# Side-chain swaps in a minibinder for a peptidase S24-like protein

The target is a peptidase S24-like protein from Neisseriaceae.

Target sequence: MSKTPSAIPARLIGNSGKPIDQAEKQPAPLELSNELADRLGIHLENCGFFMADGIAMKPTFEGECLILADLSDTILKDGKIYCLEIGAHRWVRRVQVLLDKIILMADNPDYADMEISGEDLNRLNVLGRVRGVWRTFP

Starting binder sequence: GPGPYTGTRTRPYDAADATEAMAIVVAGVNNARRDRIAEVTLPINISAVSDADIERLIAVIRRFDVRVEIERGRRGAPERRVLVVTRRFPQ

This is the structural model for those sequences.
Amino acid sequence: MSKTPSAIPARLIGNSGKPIDQAEKQPAPLELSNELADRLGIHLENCGFFMADGIAMKPTFEGECLILADLSDTILKDGKIYCLEIGAHRWVRRVQVLLDKIILMADNPDYADMEISGEDLNRLNVLGRVRGVWRTFP
Amino acid sequence: GPGPYTGTRTRPYDAADATEAMAIVVAGVNNARRDRIAEVTLPINISAVSDADIERLIAVIRRFDVRVEIERGRRGAPERRVLVVTRRFPQ
């Protein structure tokens, strides 16, 4: 077990856009080995964990997943996956950056892209870049 | 001493094109709003961005209620241009 300097509480992120209930009990912080993080090129002190659910990012990930996000990496790059907040709702999407708009793309082709442009650009907060996903198989 | 709080990065962000510069502004301004920072200053190296694309970029980012200034390089780096984007949030 590595002695990681950061305890990062897991946060619930729903792909359905559900708001965070502040009355929800906070789980114990999750820890990752600093040695493993170094081998993967991840700076744990900047990371958080998010719970994703749903099938919008299938086949990249689906169902209840624990997502590792780099919370310091908030400048959107084409083709990368981000945790995003629009109003009171949170999303995990692949992005395309254009001069006057940001397109939030679901990897599942059954889901429509979301275009963020004009005044809606003021409502978009980038929480962090997805660096990893843990999921279990029944 | 120094003035009010600023959310200022002193080393410019590098932008290879106008879309990268726009992404920097979106992240910088909106995250400063979320974190309740009184003022944010985003210096962006736009030396690689054409004059036409700089004009289009400025038109897009005005929606963030920002002040925009362009600082040009000195004689040793005359092509260097830094877009300085500043947003102050009312208290």

Every structure and binding effect described here is computed, and none has been measured.

## The binder's two helices

Does I58->V, at a binder helix 2 residue with no lasting target contact, improve the fit? No, predicted binding is essentially unchanged. Valine makes no steady contact either, so the missing methyl group probably matters little. The starting design remains the parent, the best design so far and the base for the next mutant.

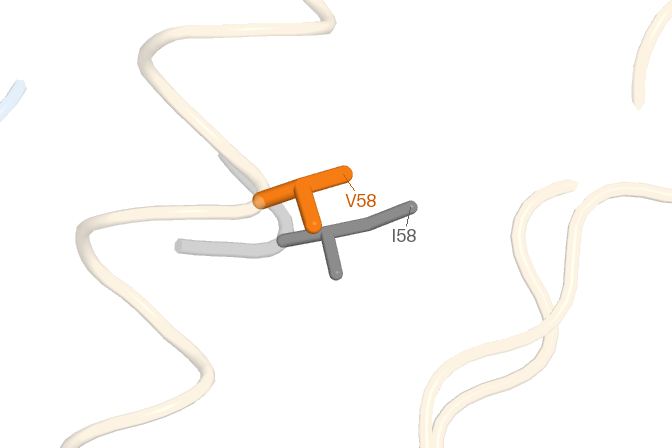
The I58->V swap, with no target residue near enough to draw; close-ups show old side chains in gray, new ones in orange and target residues in blue. Here and below, any dashes link polar atoms that lie close in one sampled model; the discussion ignores those that don't recur across predictions.

Suppose I24->F and R63->A are present, where I24 in helix 1 packs against target I75, and R63 in helix 2 meets target G118 and forms a backbone hydrogen bond with N122. Would binding suffer? No, it is predicted to improve, and this mutant becomes the parent. F24 keeps the I75 contact and A63 keeps G118, while the bond to N122 and binder T19's contact with target L99 disappear. A broader hydrophobic surface at 24 or a less flexible side chain at 63 could help, but their effects cannot be separated.

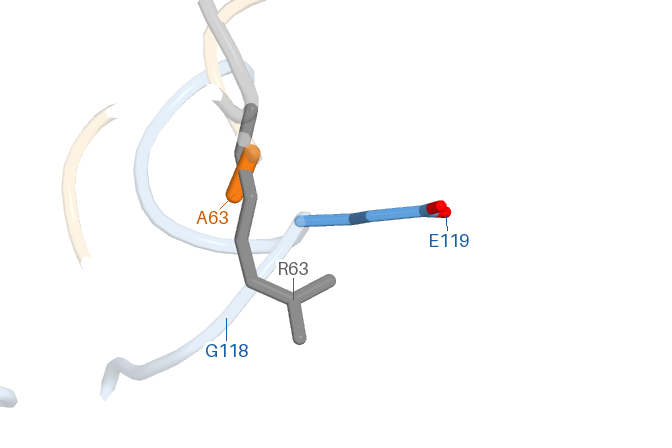
The R63->A swap beside target G118 and E119.

How do Y13->N and A23->M alter the interaction, given that Y13 in strand 2 rests on target I75 and A23 in helix 1 grazes I75, L76 and V97? The predicted interaction is greatly diminished, and the pair is dropped. No reliable bound structure emerges. Asparagine may cover I75 poorly, or methionine may be too long for the space.

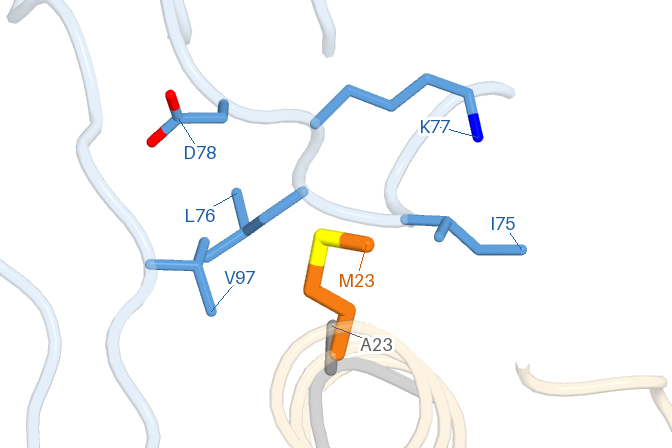
The A23->M swap among target I75, L76, K77, D78 and V97.

Do R34->L and F64->Q improve the fit, when R34 in helix 1 has no steady target contact and F64 in helix 2 lies against target L121 and N122? No, predicted binding is far worse, and the parent stays. The mutant cannot be placed with confidence. Losing the aromatic cover over L121 is a plausible cause, though R34->L may contribute.

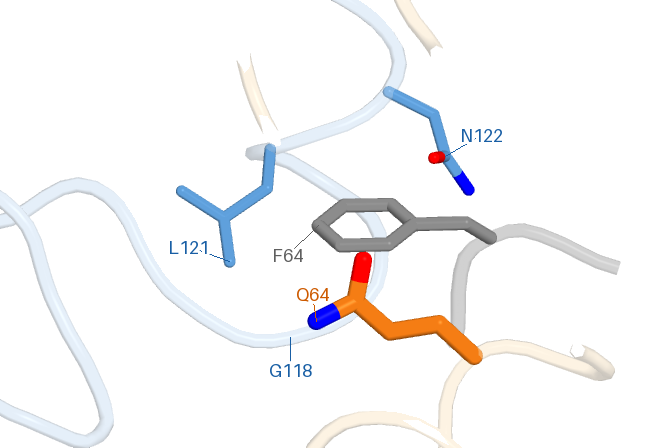
The F64->Q swap near target G118, L121 and N122.

Suppose A27->Y and V60->H replace a helix 1 alanine touching target I75 and a helix 2 valine touching target L99 and D100. Would this be a poorer binder? Yes, a much poorer one by prediction, so neither swap is kept. Its position on the target is uncertain. Both swaps put rings where compact side chains sat, which may hold the helices away from the surface.

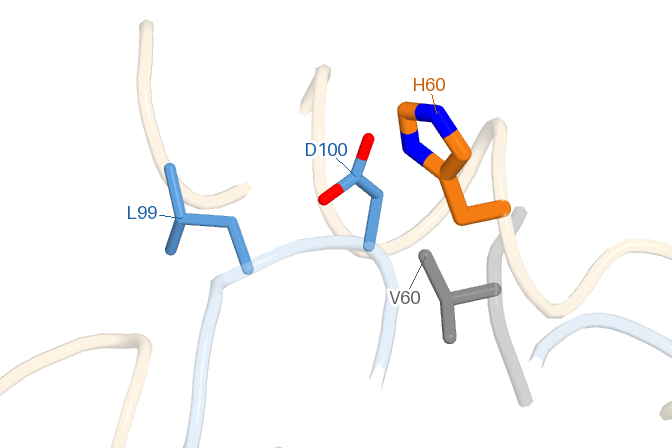
The V60->H swap next to target L99 and D100.

## Helix 1 and the target's hydrophobic patch

How does V26->I, at a helix 1 residue that only brushes target I102, alter the interaction? The predicted interaction is about the same, and the parent keeps valine. I26 packs against I102, binder A23 settles against target L76, and binder T19 trades target V97 for L99. There seems to be room for an extra methyl group, with little reward for it.

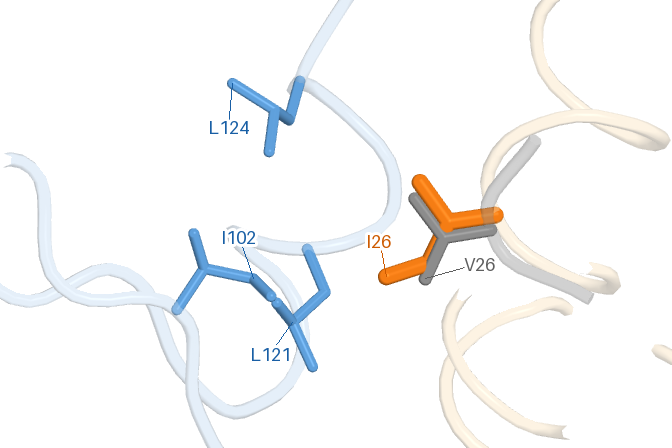
The V26->I swap with target I102, L121 and L124.

Does A23->L, where alanine lightly touches target I75, L76 and V97, improve the fit? No, predicted binding worsens sharply, and alanine stays. No dependable complex is found. Leucine suits these greasy neighbors chemically, so size is the likely problem, as it may be for methionine earlier.

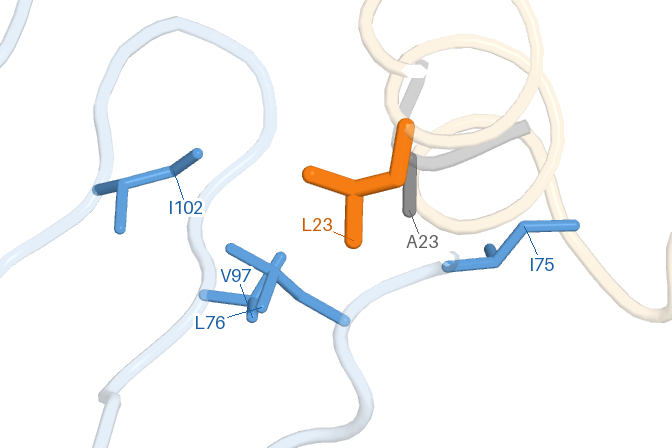
The A23->L swap among target I75, L76, V97 and I102.

Suppose T19->A removes the helix 1 threonine lying on target V97 and L98, while A23->M replaces the alanine grazing I75, L76 and V97. Would binding suffer? Yes, it is predicted to be far weaker, and the mutant is set aside. Its binding mode is unresolved. Shrinking position 19 does not appear to make room for methionine, and may cost packing of its own.

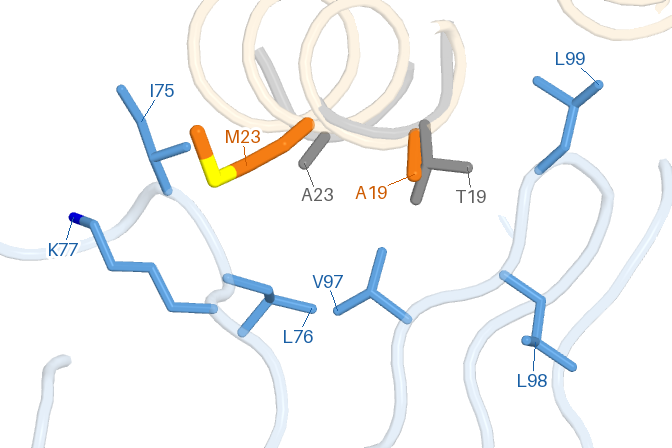
The A23->M and T19->A swaps, overlaid on the parent's pose, with target I75, L76, K77, V97, L98 and L99.

How do M22->A and A23->V alter the interaction, when binder M22 lies against target L99 and A23 skims I75, L76 and V97? The computed interaction is greatly diminished, so the parent stands. Again there is no trustworthy placement. Even valine may crowd position 23, although uncovering L99 could also explain the result.

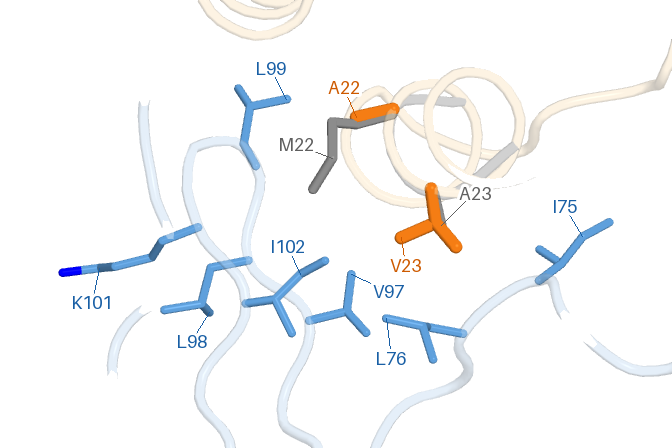
The A23->V and M22->A swaps, overlaid on the parent's pose, with target I75, L76, V97, L98, L99, K101 and I102.

## Around target L124 and L99

Does N30->H, at a helix 1 asparagine that just reaches target L124 in the parent, improve the fit? No, predicted binding is far worse, and asparagine is retained. Yet H30 hydrogen-bonds to the backbone of target L121 and L124 and packs against L124 and N125. These contacts do not explain the loss, and they show that a busier interface need not be a better one.

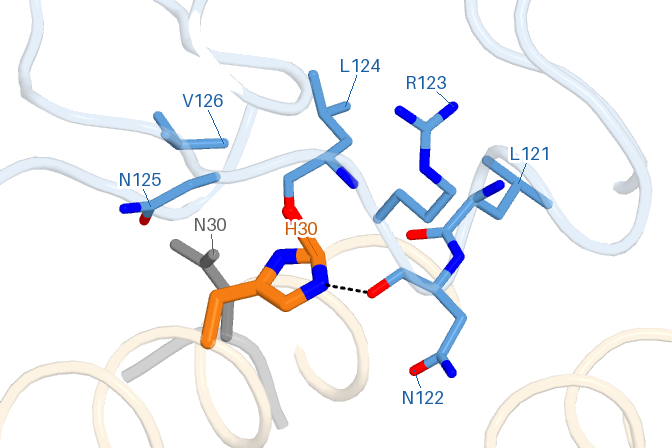
The N30->H swap beside target L121 through V126.

Suppose T19->I and M22->L are present, where binder T19 touches target V97 and L98 and M22 touches L99. Would this be a poorer binder? Yes, the prediction is much poorer, and both swaps are discarded. I19 touches all of those target residues and L22 keeps L99, but binder V60 loses L99. The new branched side chains may shift how L99 sits between the helices, though the contact changes are small for such a drop.

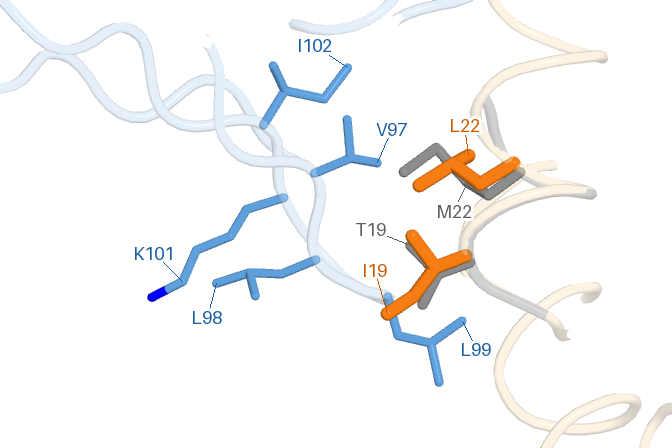
The T19->I and M22->L swaps with target V97, L98, L99, K101 and I102.

How does V60->H alone alter the interaction, at the binder valine that packs against target L99 and D100? The predicted interaction is diminished, and valine stays. H60 keeps the same neighbors, but binder M22 loses L99, suggesting that the larger, more polar ring disturbs the packing there. The earlier pairing with A27->Y fares worse still, so that tyrosine probably adds its own penalty.

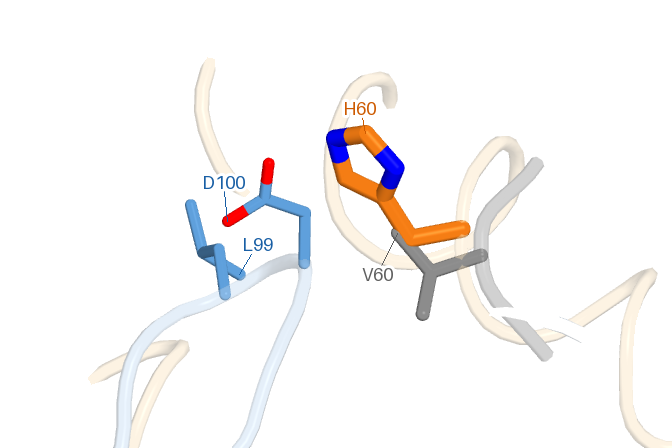
The V60->H swap on its own, next to target L99 and D100.

Do N30->E and F64->T improve the fit, when binder N30 grazes target L124 and F64 covers L121 and N122? No, computed binding falls steeply, and the parent is unchanged. The mutant has no convincing docked arrangement. Glutamate cannot donate hydrogen bonds to backbone carbonyls, and threonine offers far less hydrophobic surface than phenylalanine, so either could be responsible.

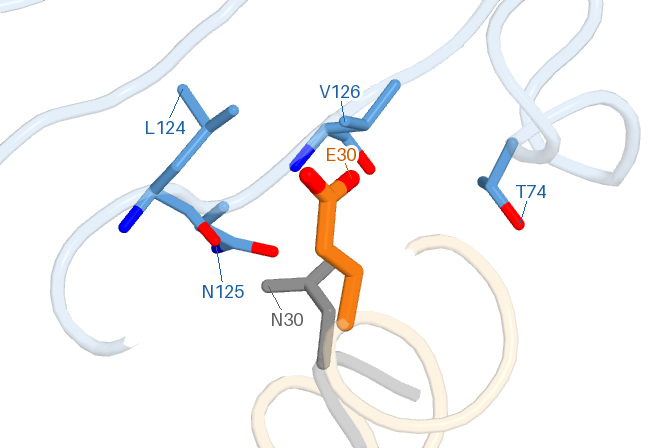
The N30->E swap, overlaid on the parent's pose, with target T74, L124, N125 and V126.

## The edge near target N122 and the helix faces

Suppose R33->K replaces the helix 1 arginine that hydrogen-bonds to the backbone of target N122. Would binding suffer? No, it is predicted to be about as good as before, and the parent keeps arginine. K33 makes the same bond, which suggests that either long, positively charged donor can serve.

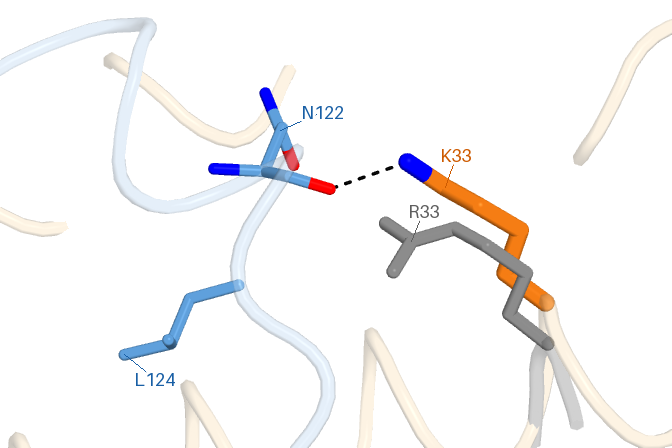
The R33->K swap near target N122 and L124.

How do R33->F and A63->G alter the interaction, given binder R33's bond to the target N122 backbone and A63's packing on G118? The predicted interaction is much diminished, and neither swap goes forward. No bound geometry can be trusted. Phenylalanine's side chain cannot donate that bond, while glycine removes a methyl group and may loosen helix 2.

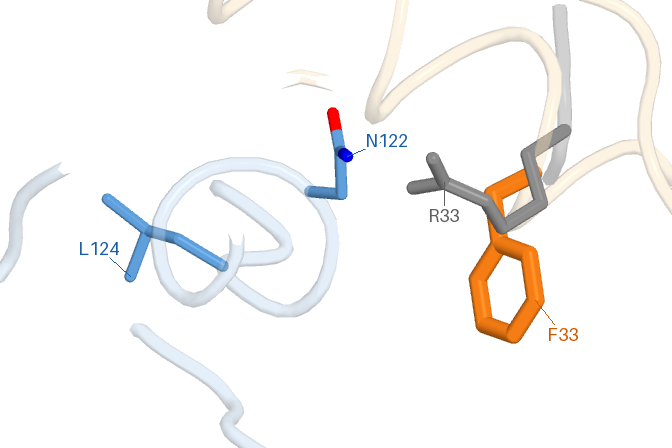
The R33->F swap near target N122 and L124.

Do V26->I and L57->Q improve the fit, when binder V26 brushes target I102 and L57 in helix 2 packs against L99? No, predicted binding is far worse, so the parent remains. The complex is too uncertain to give contacts. Since V26->I alone is neutral, glutamine is the likelier cause, perhaps because a polar group disrupts packing around L99 or within the binder.

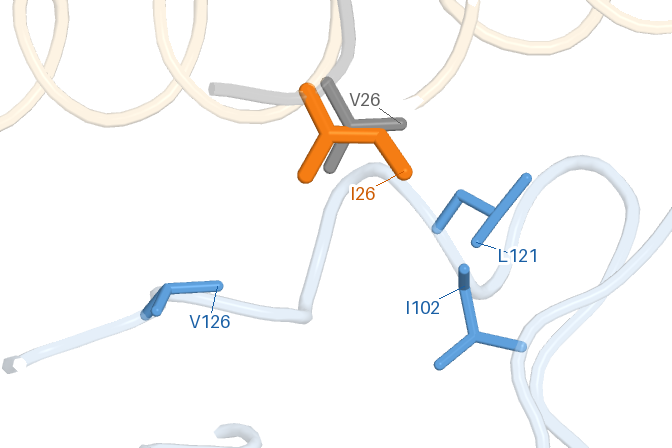
The V26->I swap with target I102, L121 and V126.

Suppose T19->I and A27->K are present, where binder T19 rests on target V97 and L98 and A27 on I75. Would this be a poorer binder? Yes, a far poorer one in the model, and it is not kept. It finds no well-defined seat on the target. A long, charged lysine seems ill suited to I75, but isoleucine at 19 also appears in an earlier weak mutant, so the blame is unsettled.

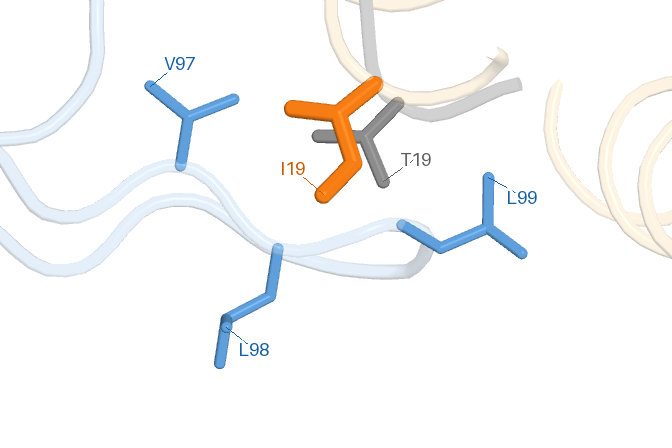
The T19->I swap with target V97, L98 and L99.

How does V66->P, at a binder loop residue with no steady target contact, alter the interaction? The predicted interaction is enhanced, and the swap is kept. P66 packs against target E119, binder A63 forms a backbone-to-backbone hydrogen bond with E119, F64 gains a backbone bond with N122, and T19 regains L99. Meanwhile binder R33 loses its bond to the N122 backbone and L57 leaves L99. Proline may stiffen the loop after helix 2 in a shape that suits the target.

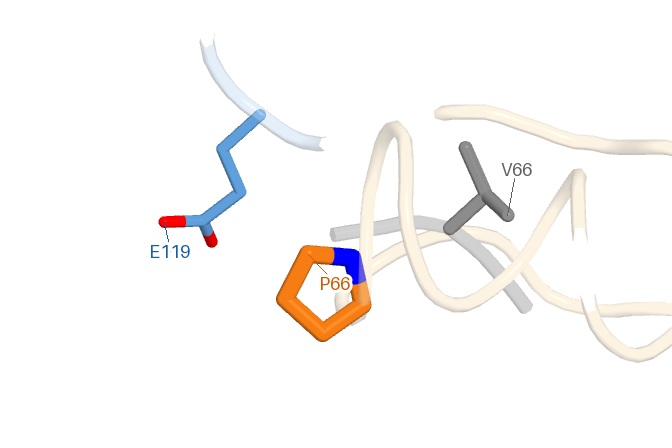
The V66->P swap beside target E119, with the earlier binder overlaid on the new pose.

## The whole interface

The best design carries I24->F, R63->A and V66->P. It has a confidently modelled interface and is predicted to bind far better than the starting design.

Final binder sequence: GPGPYTGTRTRPYDAADATEAMAFVVAGVNNARRDRIAEVTLPINISAVSDADIERLIAVIRAFDPRVEIERGRRGAPERRVLVVTRRFPQ

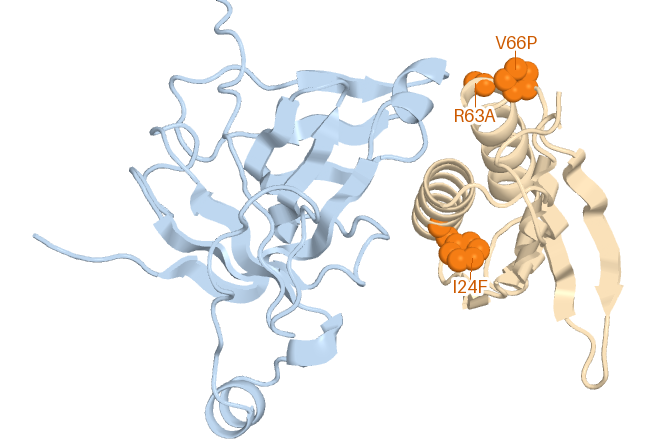
The final complex, with the target in pale blue, the binder in pale orange and side chains that differ from the start as orange spheres.

The predictions favor close, largely hydrophobic packing on the target's I75 and its V97 to L99 stretch. Binder Y13, F24 and A27 surround I75, T19 lies along V97 to L99, and M22, R56 and V60 meet L99. Small side chains are favored at 23 and 60, and probably at 27, while 26 accepts valine or isoleucine. A nonpolar residue seems preferable at 57.

Toward target E119 to L124, the predictions favor an aromatic residue at 64 over L121, alanine at 63 (introduced together with F24) and proline at 66. Polar binder residues complete this face: N30 bonds to the backbone of L121 and L124, N31 to T74, and R33 to N122, with lysine tolerated at 33 before the proline swap.

The clearest things to avoid, by prediction, are added bulk at 23 and histidine at 30 or 60. Replacing Y13 or F64 with a smaller polar residue, enlarging A27, or altering T19 and M22 also looks risky, though that evidence comes only from paired swaps.